The target was an ArnR1-like winged helix-turn-helix domain-containing protein.

Target sequence: MRPRRRSRLEILYLILKSCEKGASKTQITYDARINFRISMQYLNLLEERNLVQTQQVGDRSIYKLTEKGSLLLHHLEEAVKLLQADGIPLPGGASTEG

Starting antibody Fv, numbered sequentially along each chain: VH: EVQLVQSGAEVKKPGASVKVSCKASGYTSIHAMDHWVRQAPGQGLEWIGGIYPYFNYAIYRRKFQGRVTMTADTSTSTVYMELSSLRSEDTAVYYCARSKHLALAYWGQGTLVTVSS VL: DVQVTQSPSSLSASVGDRVTITCRSSQSLDDLFFDNSLSWYLHKPGKAPQLLIYEVSRRASGVPDRFSGSGSGTDFTLTISSLQPEDFATYYCMQSNEDYDTFGQGTKVEIK

Computed backbone of the complex, before any changes:
Amino acid sequence: MRPRRRSRLEILYLILKSCEKGASKTQITYDARINFRISMQYLNLLEERNLVQTQQVGDRSIYKLTEKGSLLLHHLEEAVKLLQADGIPLPGGASTEG
Amino acid sequence: EVQLVQSGAEVKKPGASVKVSCKASGYTSIHAMDHWVRQAPGQGLEWIGGIYPYFNYAIYRRKFQGRVTMTADTSTSTVYMELSSLRSEDTAVYYCARSKHLALAYWGQGTLVTVSS
Amino acid sequence: DVQVTQSPSSLSASVGDRVTITCRSSQSLDDLFFDNSLSWYLHKPGKAPQLLIYEVSRRASGVPDRFSGSGSGTDFTLTISSLQPEDFATYYCMQSNEDYDTFGQGTKVEIK
């Protein structure tokens, strides 16, 4: 067990951010720095909650945010901005667009 | 509804291999793991490993690494578990199960594998 | 590997009794990627196991409300508020982490 694991909220944020412009499972795994099993569990949850959708492009699955997923990402970014103003760090590092 | 139907009982000699199949109907997610769990006589449930069928990606309990192989045929909605170098201790009922929310929500009927000399 | 220990190994109870079974993990589930990844199963001889509780406290579909789960960290509990004749069985908890699923050793609930 790694003693300073990232929070589940941080992992969720990174996955949603990776899916903003469409991402493969490999890109998501790399961007969120998670293993295969973790990515399957989060993607299953997000798809079940209608936060991401899966598109087949050839032999690959591409994950994109739904409208609900985009809204969640927006609210997460706004909440983190408010907490960062008080010196509480942003989960998962800087977003390129926010 | 998801239903899992397993292949029939097997009798094997020590040193042989066994391959058990599990056919699913009513599947809903490509991210679900198909698991294999066994129960030896007088013992509890023991997780062997699992496979993500659409990604052909398997995870095995360390105890079974080197003796177990899990494969999938998505065209027939079937997963397989092959256990080699059988010993008498491998006598058990073998179950397939499919996860939902990291829990084993759907179970096959079980396959008795008997290893006897 | 995470070790998962149930207590008690067996118990005798009467219909109507409140039954409590505990499950203890060797690692805190609060420190895992899946800190809600504890589930409970019922198993009767000759039948497949049946999921009762997932995500620590959520009942699976069709499971009566006399079954409840609770806990956090390393300690988790299954409670049967009023034992019924069909509840005499062996109960298992299961923990999932990033690598493995691990069952407890089981708790046999027998009629007194």
């Amino acid at each position: 067990m790694r003693p300073r694991r990232r929070s589940r909220l941080e992992i969720l944020y990174l996955i949603l951010k990776s899916c903003e412009k469409g991402a493969s499972k490999t890109q998501i795994t790399y961007d969120a720095r998670i293993n295969f099993r973790i990515s399957m569990q989060y993607l299953n949850l997000l798809e079940e909650r209608n936060l991401v959708q899966t598109q087949q492009v050839g032999d690959r699955s591409i994950y994109k945010l739904t409208e609900k997923g985009s809204l969640l990402l927006h609210h997460l970014e706004e909440a983190v901005k408010l907490l960062q103003a008080d010196g509480i760090p942003l989960p998962g590092g800087a977003s390129t667009e926010g | 509804e998801v239903q899992l139907v397993q292949s029939g009982a097997e009798v094997k000699k020590p040193g042989a291999s066994v391959k058990v199949s599990c056919k699913a109907s009513g599947y809903t997610s490509i991210h679900a793991m198909d698991h294999w769990v066994r129960q030896a006589p007088g013992q509890g449930l023991e997780w062997i490993g699992g496979i993500y069928p659409y990604f052909n990606y398997a995870i095995y309990r360390r105890k079974f690494q080197g003796r177990v192989t899990m494969t999938a045929d998505t065209s027939t909605s079937t997963v397989y578990m092959e256990l080699s170098s059988l010993r008498s201790e491998d006598t058990a009922v073998y179950y397939c199960a499919r996860s939902k929310h990291l829990a084993l929500a759907y179970w096959g009927q079980g396959t008795l594998v008997t290893v006897s000399s | 590997d995470v070790q998962v220990t149930q207590s008690p190994s067996s118990l005798s109870a009467s219909v109507g009794d409140r039954v409590t079974i505990t499950c203890r993990s060797s690692q805190s589930l609060d420190d895992l990627f899946f800190d809600n990844s504890l589930s409970w199963y019922l198993h009767k001889p000759g039948k497949a196991p049946q999921l009762l509780i997932y995500e620590v406290s959520r009942r699976a579909s069709g499971v009566p409300d006399r079954f409840s789960g609770s806990g956090s960290g390393t300690d988790f509990t299954l409670t049967i508020s009023s034992l019924q004749p069909e509840d005499f069985a062996t109960y298992y908890c299961m923990q999932s982490n990033e690598d493995y699923d691990t069952f407890g050793q089981g708790t046999k609930v027998e009629i007194k």

All structures and binding outcomes described here were predicted by computation, and none was measured.

## Mutant 1: VH 31 and 54

The first mutant was VH H31S/Y54H. In CDR-H1, H31 had rested against target M40, L43, N44 and Y63 and hydrogen-bonded to E47 and Y63, while Y54 in CDR-H2 had no stable partner.

Predicted affinity rose over the starting design, and both swaps were kept. VH S31 retained those partners except M40 and added a backbone hydrogen bond with target E47. VH H54 bonded to target S61, and VH I30 and F55 settled against target Y63. A smaller residue at 31 may have let the loops sit closer, though neither swap was tested alone.

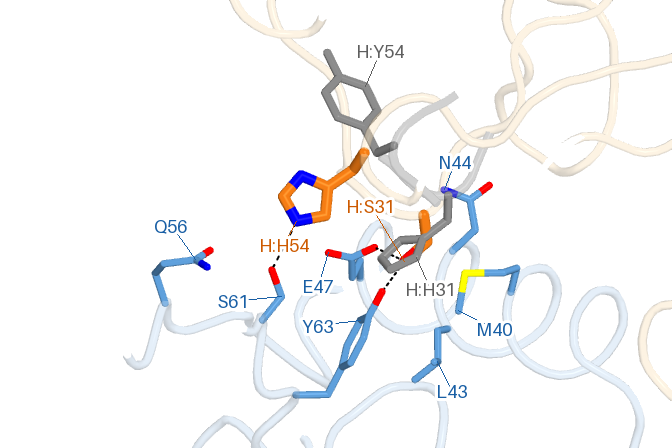
VH H31S/Y54H near target E47, S61 and Y63, with old side chains gray, new ones orange and target residues blue. These views use one predicted model apiece and draw its polar contacts as dashes; the text follows the consensus of the predictions, so the two can differ.

## Mutant 2: VL 101

VL D101T replaced a CDR-L3 aspartate that formed a salt bridge with target R37. The mutant was predicted to bind more weakly than the best design so far and was dropped. Threonine only grazed R37, suggesting that a neutral hydroxyl could not stand in for the negative charge.

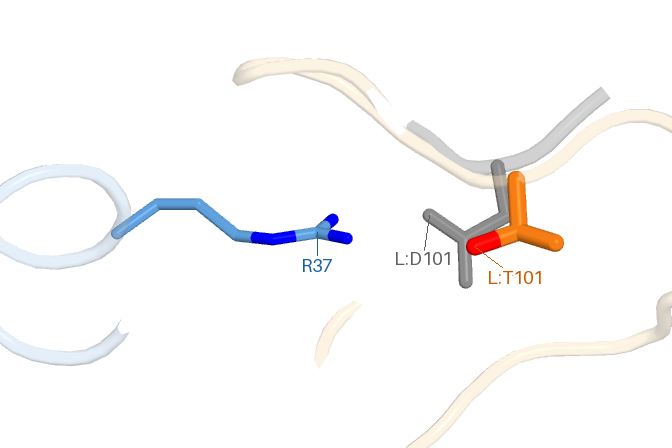
VL D101T beside target R37.

## Mutant 3: VH 55

VH F55Y added a hydroxyl to a CDR-H2 ring lying against target K25, F36, M40 and Y63. Predicted affinity was essentially unchanged, and phenylalanine stayed. Tyrosine kept the packing on K25, F36 and M40 and hydrogen-bonded to Y63, while VH S31 lost its backbone bond with target E47. The shared ring probably did most of the work.

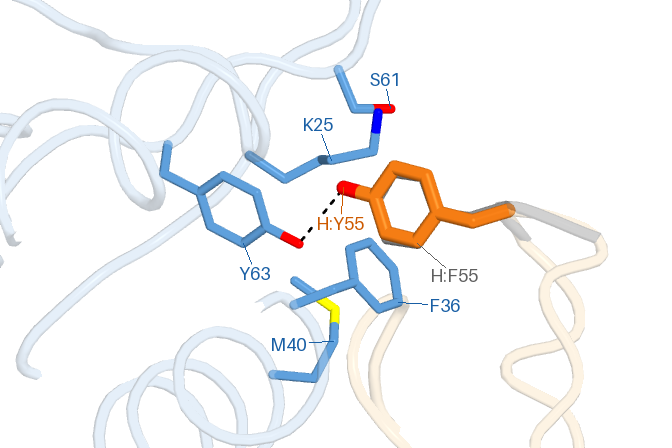
VH F55Y among target K25, F36, M40 and Y63.

## Mutant 4: VH 33 and 52, VL 33

VH M33H/Y52E came with VL F33Y. VH M33 had touched target R37, VH Y52 had covered target F36 and M40, and VL F33 had leaned on target Y42.

Predicted affinity fell sharply, and the swaps were discarded. No reliable bound arrangement emerged. Placing a carboxylate against hydrophobic side chains was a plausible cause, but the other swaps may have contributed.

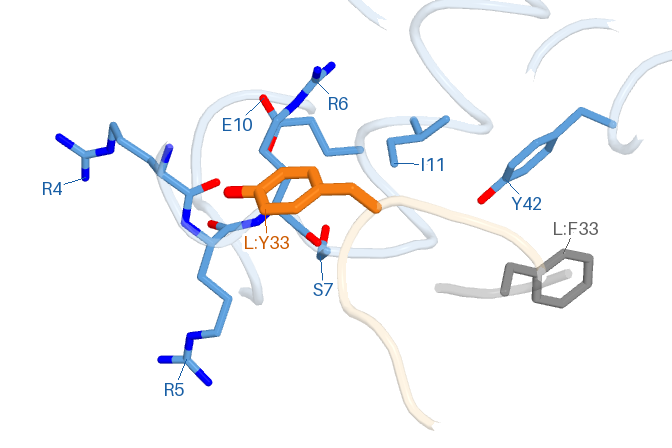
VL F33Y, overlaid on the earlier design's pose, near target R5, I11 and Y42.

## Mutant 5: VH 57

VH Y57N removed a CDR-H2 ring that touched target F36. The mutant was about level with the best design so far by the score and was not adopted. Asparagine still reached F36, although VH F55 lost contact with it. Position 57 apparently did not need an aromatic residue.

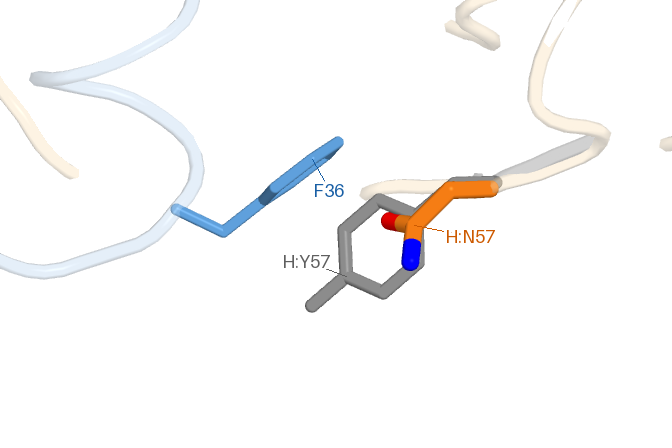
VH Y57N beside target F36.

## Mutant 6: VH 30

VH I30T put a polar group where isoleucine had rested on the target's strand residues T54 and Y63. Predicted affinity was lower, so isoleucine stayed. Threonine still touched T54 and hydrogen-bonded to Y63, while VH S31 lost its own bond to Y63 and gained one to the backbone of target N44. The rearranged bonds seemingly did not repay the lost hydrophobic packing.

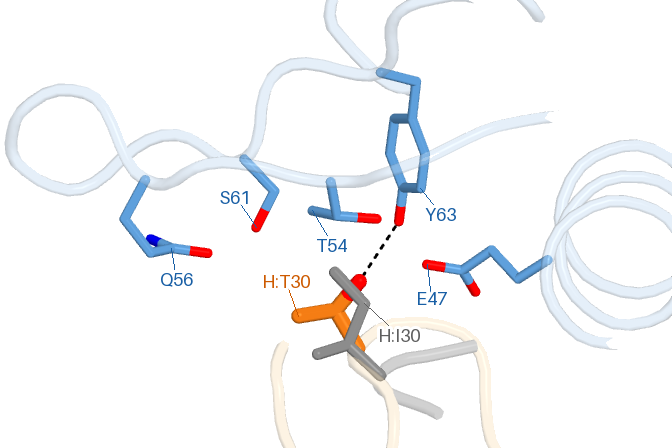
VH I30T near target T54 and Y63.

## Mutant 7: VH 52

VH Y52R exchanged the CDR-H2 tyrosine over target F36 and M40 for arginine. This mutant was predicted to bind far more weakly and was set aside. The antibody could not be placed with confidence, so its new contacts were unknown. A flexible, charged side chain probably made a poor substitute for a ring on this hydrophobic patch, especially with target R37 nearby.

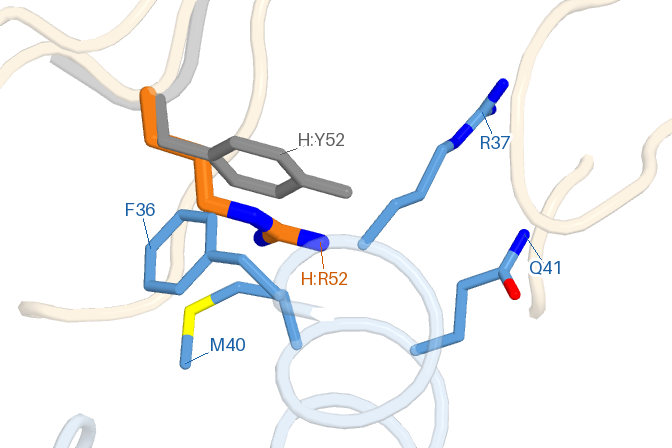
VH Y52R, overlaid on the earlier design's pose, with target F36, R37 and M40.

## Mutant 8: VH 35 and 52

VH H35Y/Y52R paired the same arginine, facing target F36 and M40, with a swap at a histidine that only skimmed target R37. It was far inferior by the score and was rejected. Again the complex was too uncertain to interpret. Y52R could have explained the loss by itself, and H35Y did not rescue it.

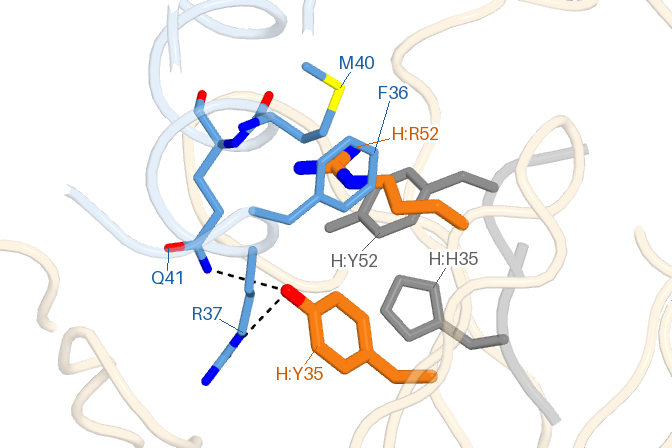
VH H35Y/Y52R with target F36, R37, M40 and Q41.

## Mutant 9: VH 35 and 52, VL 100

VH H35D/Y52H was combined with VL Y100E. VH Y52 had lain on target F36 and M40, whereas VH H35 and VL Y100 had scarcely reached target R37.

Predicted affinity was much lower, and nothing was kept. No dependable pose showed whether the new acids met R37. Histidine may have been too small and polar to replace Y52, although its effect was not isolated.

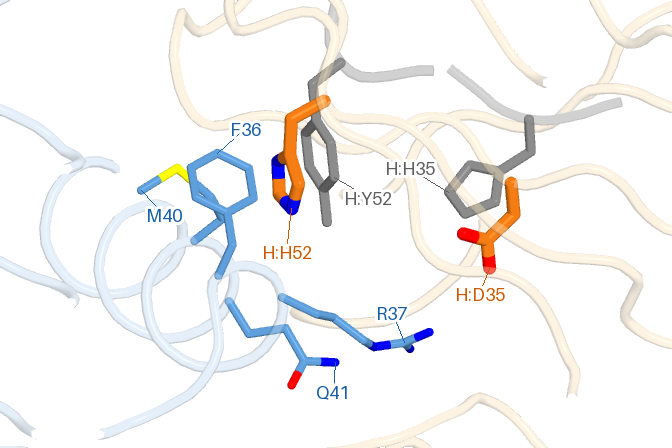
VH H35D/Y52H with target F36, R37, M40 and Q41.

## Mutant 10: VH 30

VH I30S shortened the side chain lying on target T54 and Y63. Predicted affinity fell, and isoleucine again stayed. Serine hardly reached either residue. VH S31 lost its packing on target L43 and its backbone bond with E47, and VL N97 lost its bond with target R37. Together with I30T, this suggested that the strand surface favored hydrophobic bulk.

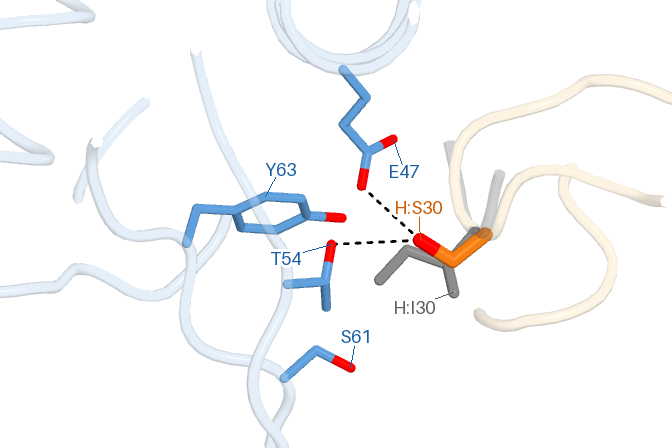
VH I30S near target T54 and Y63.

## Mutant 11: VH 52, 55 and 57

VH Y52R/F55R/Y57T replaced the CDR-H2 rings gathered around target F36. Y52 and F55 had also touched target M40, and F55 had reached target K25 and Y63.

The mutant was predicted to bind much more weakly and was discarded. Its position on the target was unresolved. Trading aromatic packing for positive charge was the likely problem, but Y52R alone had already caused a large loss.

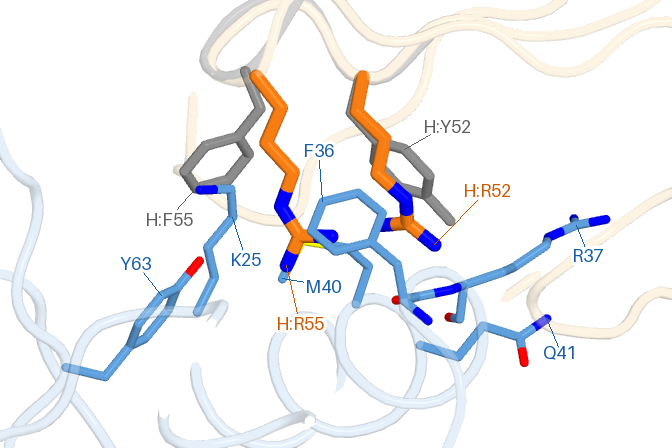
VH Y52R/F55R, overlaid on the earlier design's pose, with target K25, F36, R37 and M40.

## Mutant 12: VH 29

VH S29F replaced a CDR-H1 serine that hydrogen-bonded to target N44 and E47 and sat against E47. Predicted affinity was higher, making this the best design so far.

Phenylalanine gave up those bonds and lay across target E47 and E48, while VL D31 gained a salt bridge with target R5. Glutamates have nonpolar carbons beneath their charged tips, and covering these may have been worth more than hydrogen bonds that water could also supply.

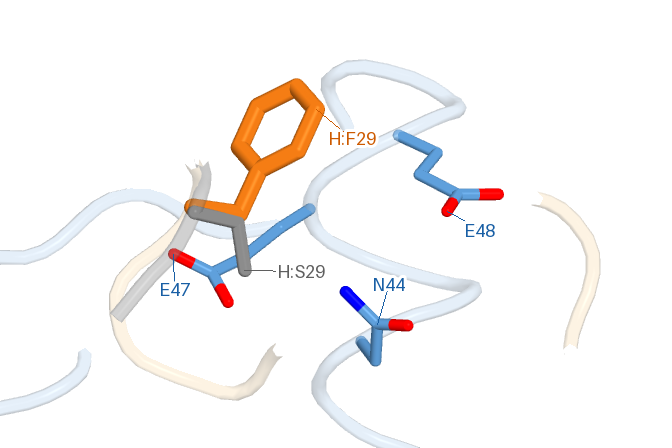
VH S29F beside target N44, E47 and E48.

## Mutant 13: VH 55

VH F55M put a flexible chain in place of the ring that now touched target K25, F36, M40, S61 and Y63. Predicted affinity fell steeply, and phenylalanine was retained.

Methionine held only K25 and M40. VH I30 also lost target Y63, VH Y52 lost target F36, and VL D30 lost its bond with target R8. Since tyrosine had been tolerated, the site appeared to need a broad, flat ring as well as hydrophobicity.

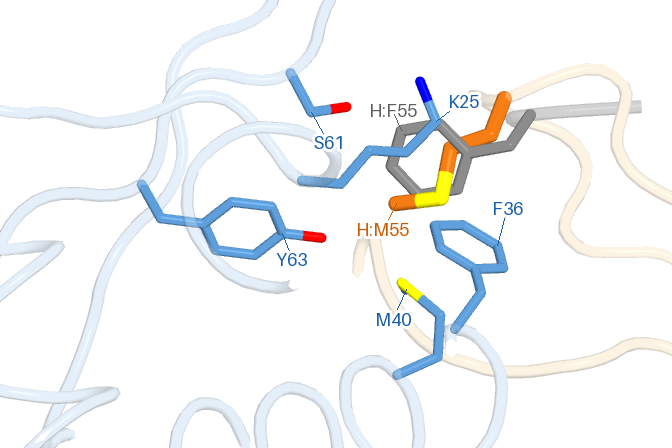
VH F55M among target K25, F36, M40, S61 and Y63.

## Mutant 14: VH 59

VH I59P changed a CDR-H2 isoleucine lying along target R37. The mutant was far inferior by the score and was dropped. Proline made only glancing contact with R37, and VH Y52 came away from target F36. Proline restricts the backbone and lacks an amide hydrogen, so it may have distorted the loop besides removing packing.

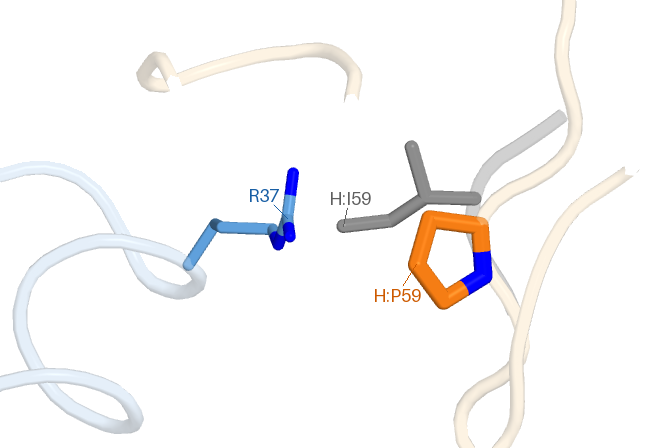
VH I59P beside target R37.

## Mutant 15: VH 31 and 59, VL 34

VH S31F/I59D came with VL F34Y. VH S31 had touched target L43 and N44 and bonded to E47 and Y63. VH I59 had rested on target R37, and VL F34 had brushed target R8.

Predicted affinity was far lower, and no swap was kept. The antibody shifted on the target. VH F31 packed broadly but lacked serine's side-chain bonds, VH D59 hardly met R37 despite its opposite charge, and VL Y34 leaned on R8. Contacts elsewhere with target R5, R8 and L45 disappeared. Crowding at 31 and lost packing at 59 were both plausible causes.

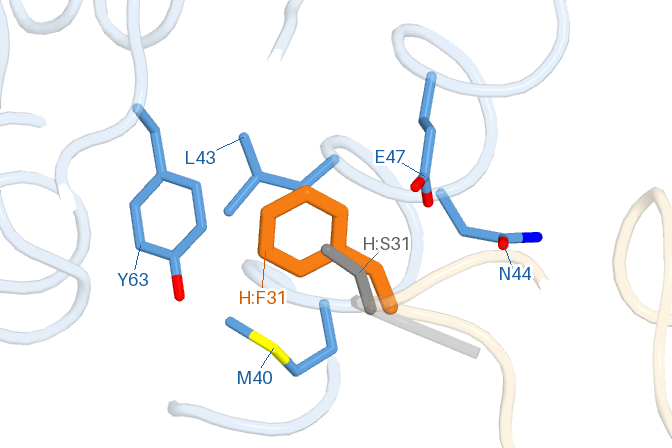
VH S31F among target M40, L43, N44, E47 and Y63.

## Mutant 16: VH 32, VL 30

VH A32Y was paired with VL D30Y. The alanine had lain just within reach of target N44, and the aspartate had made a backbone hydrogen bond with target R8.

The mutant was predicted to bind more weakly and was not kept. VH Y32 still only grazed N44, and VL Y30 found no lasting partner. VL D31 traded its salt bridge with target R5 for packing on R8, and VL L32 and N97 lost backbone bonds to the target. The added bulk seemingly bought little while unsettling the VL loops.

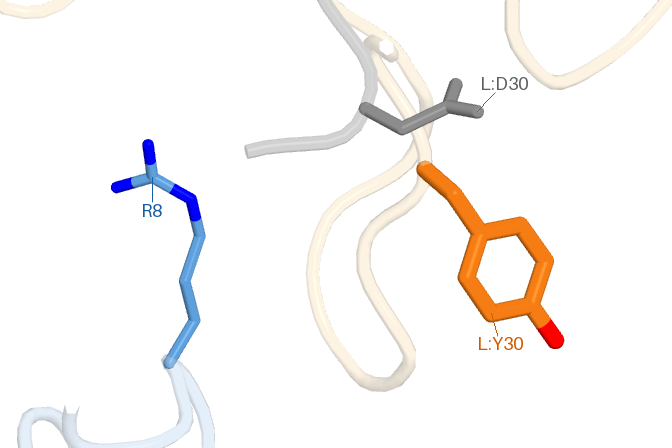
VL D30Y beside target R8.

## Mutant 17: VH 31, 101 and 102

VH S31F/H101N/L102F altered the serine bonded to target E47 and Y63, along with two CDR-H3 residues. H101 had made a backbone bond with target E48, and L102 had nestled against target Q41 and L45.

Predicted affinity fell greatly, and the mutant was rejected. No trustworthy complex was obtained. Both mutants containing S31F fared badly, hinting at limited room there, but the CDR-H3 swaps could not be ruled out.

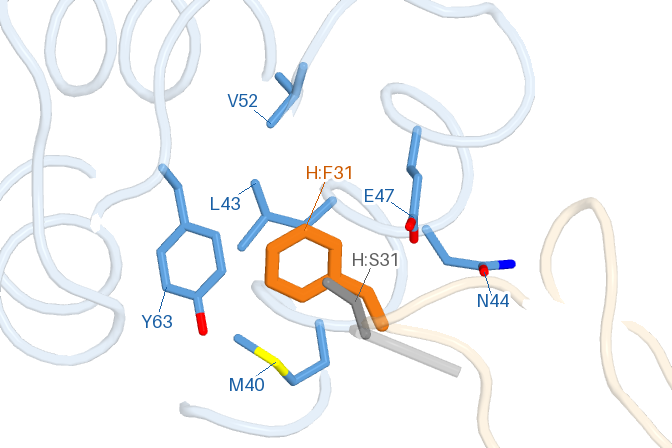
VH S31F with target L43, N44, E47 and Y63.

## Mutant 18: VL 29, 33 and 97

VL L29S/F33L/N97G changed CDR-L1 and CDR-L3. L29 had only brushed target R8, F33 had made a backbone bond with R8 and touched target Y42, and N97 had made a backbone bond with target R37.

The mutant was predicted to bind more tightly, and all three swaps were kept. VL S29 gained a backbone bond with R8. VL L33 made backbone bonds with target R8 and Y42 and fitted against I38 and Y42. VL G97 formed a backbone bond with target Q41, which also bonded to VL S96. VH F55 lost target Y63, and VL D31 lost its salt bridge with target R5. Smaller side chains may have let the backbones approach more closely, though no single swap could be credited.

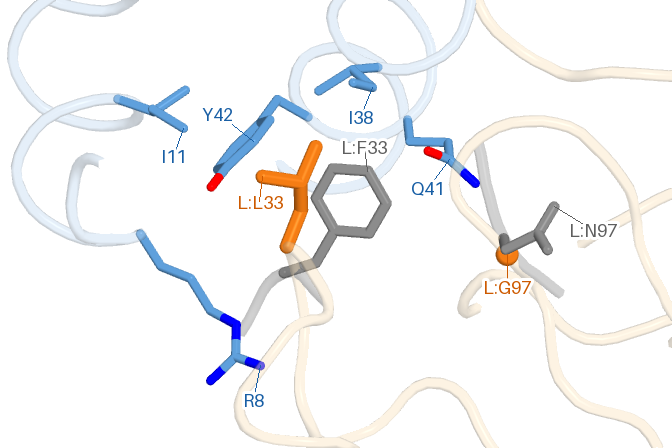
VL F33L/N97G near target R8, I38, Q41 and Y42.

## The final design

Mutant 18 was the best overall, carrying VH S29F/H31S/Y54H and VL L29S/F33L/N97G. Its predicted affinity was far higher than that of the starting design, and its interface was modelled with confidence.

Final sequence: VH: EVQLVQSGAEVKKPGASVKVSCKASGYTFISAMDHWVRQAPGQGLEWIGGIYPHFNYAIYRRKFQGRVTMTADTSTSTVYMELSSLRSEDTAVYYCARSKHLALAYWGQGTLVTVSS VL: DVQVTQSPSSLSASVGDRVTITCRSSQSSDDLLFDNSLSWYLHKPGKAPQLLIYEVSRRASGVPDRFSGSGSGTDFTLTISSLQPEDFATYYCMQSGEDYDTFGQGTKVEIK

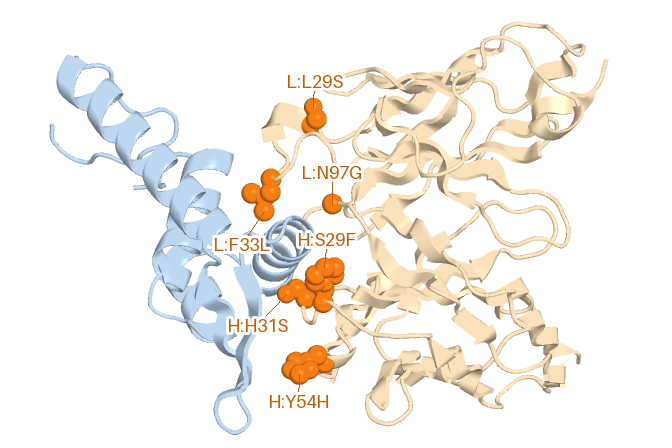
The final complex, with the target pale blue, the binder pale orange and side chains that differ from the start as orange spheres.

## What the predictions favored

The clearest preference was for aromatic rings at VH 52 and 55, over target F36 and M40. Tyrosine served at 52 and either phenylalanine or tyrosine at 55, while VH 57 tolerated asparagine. Target R37 was best met by an acid at VL 101 and isoleucine packing from VH 59.

In CDR-H1, the predictions favored phenylalanine at 29 across target E47 and E48, and hydrophobic isoleucine at 30 on target T54 and Y63. A small hydrogen-bonding residue at VH 31 and histidine at VH 54 were favored as a pair. Smaller residues at VL 29, 33 and 97 were likewise favored as a group, with backbone bonds to target R8, Y42 and Q41. VL D35, E55 and E98 formed salt bridges with target R8, R49 and R5, respectively, but were never varied.

Single swaps argued against arginine at VH 52, methionine at VH 55, proline at VH 59, small polar residues at VH 30 and loss of the charge at VL 101. Phenylalanine at VH 31 and glutamate or histidine at VH 52 also looked unfavorable, though they were seen only alongside other swaps.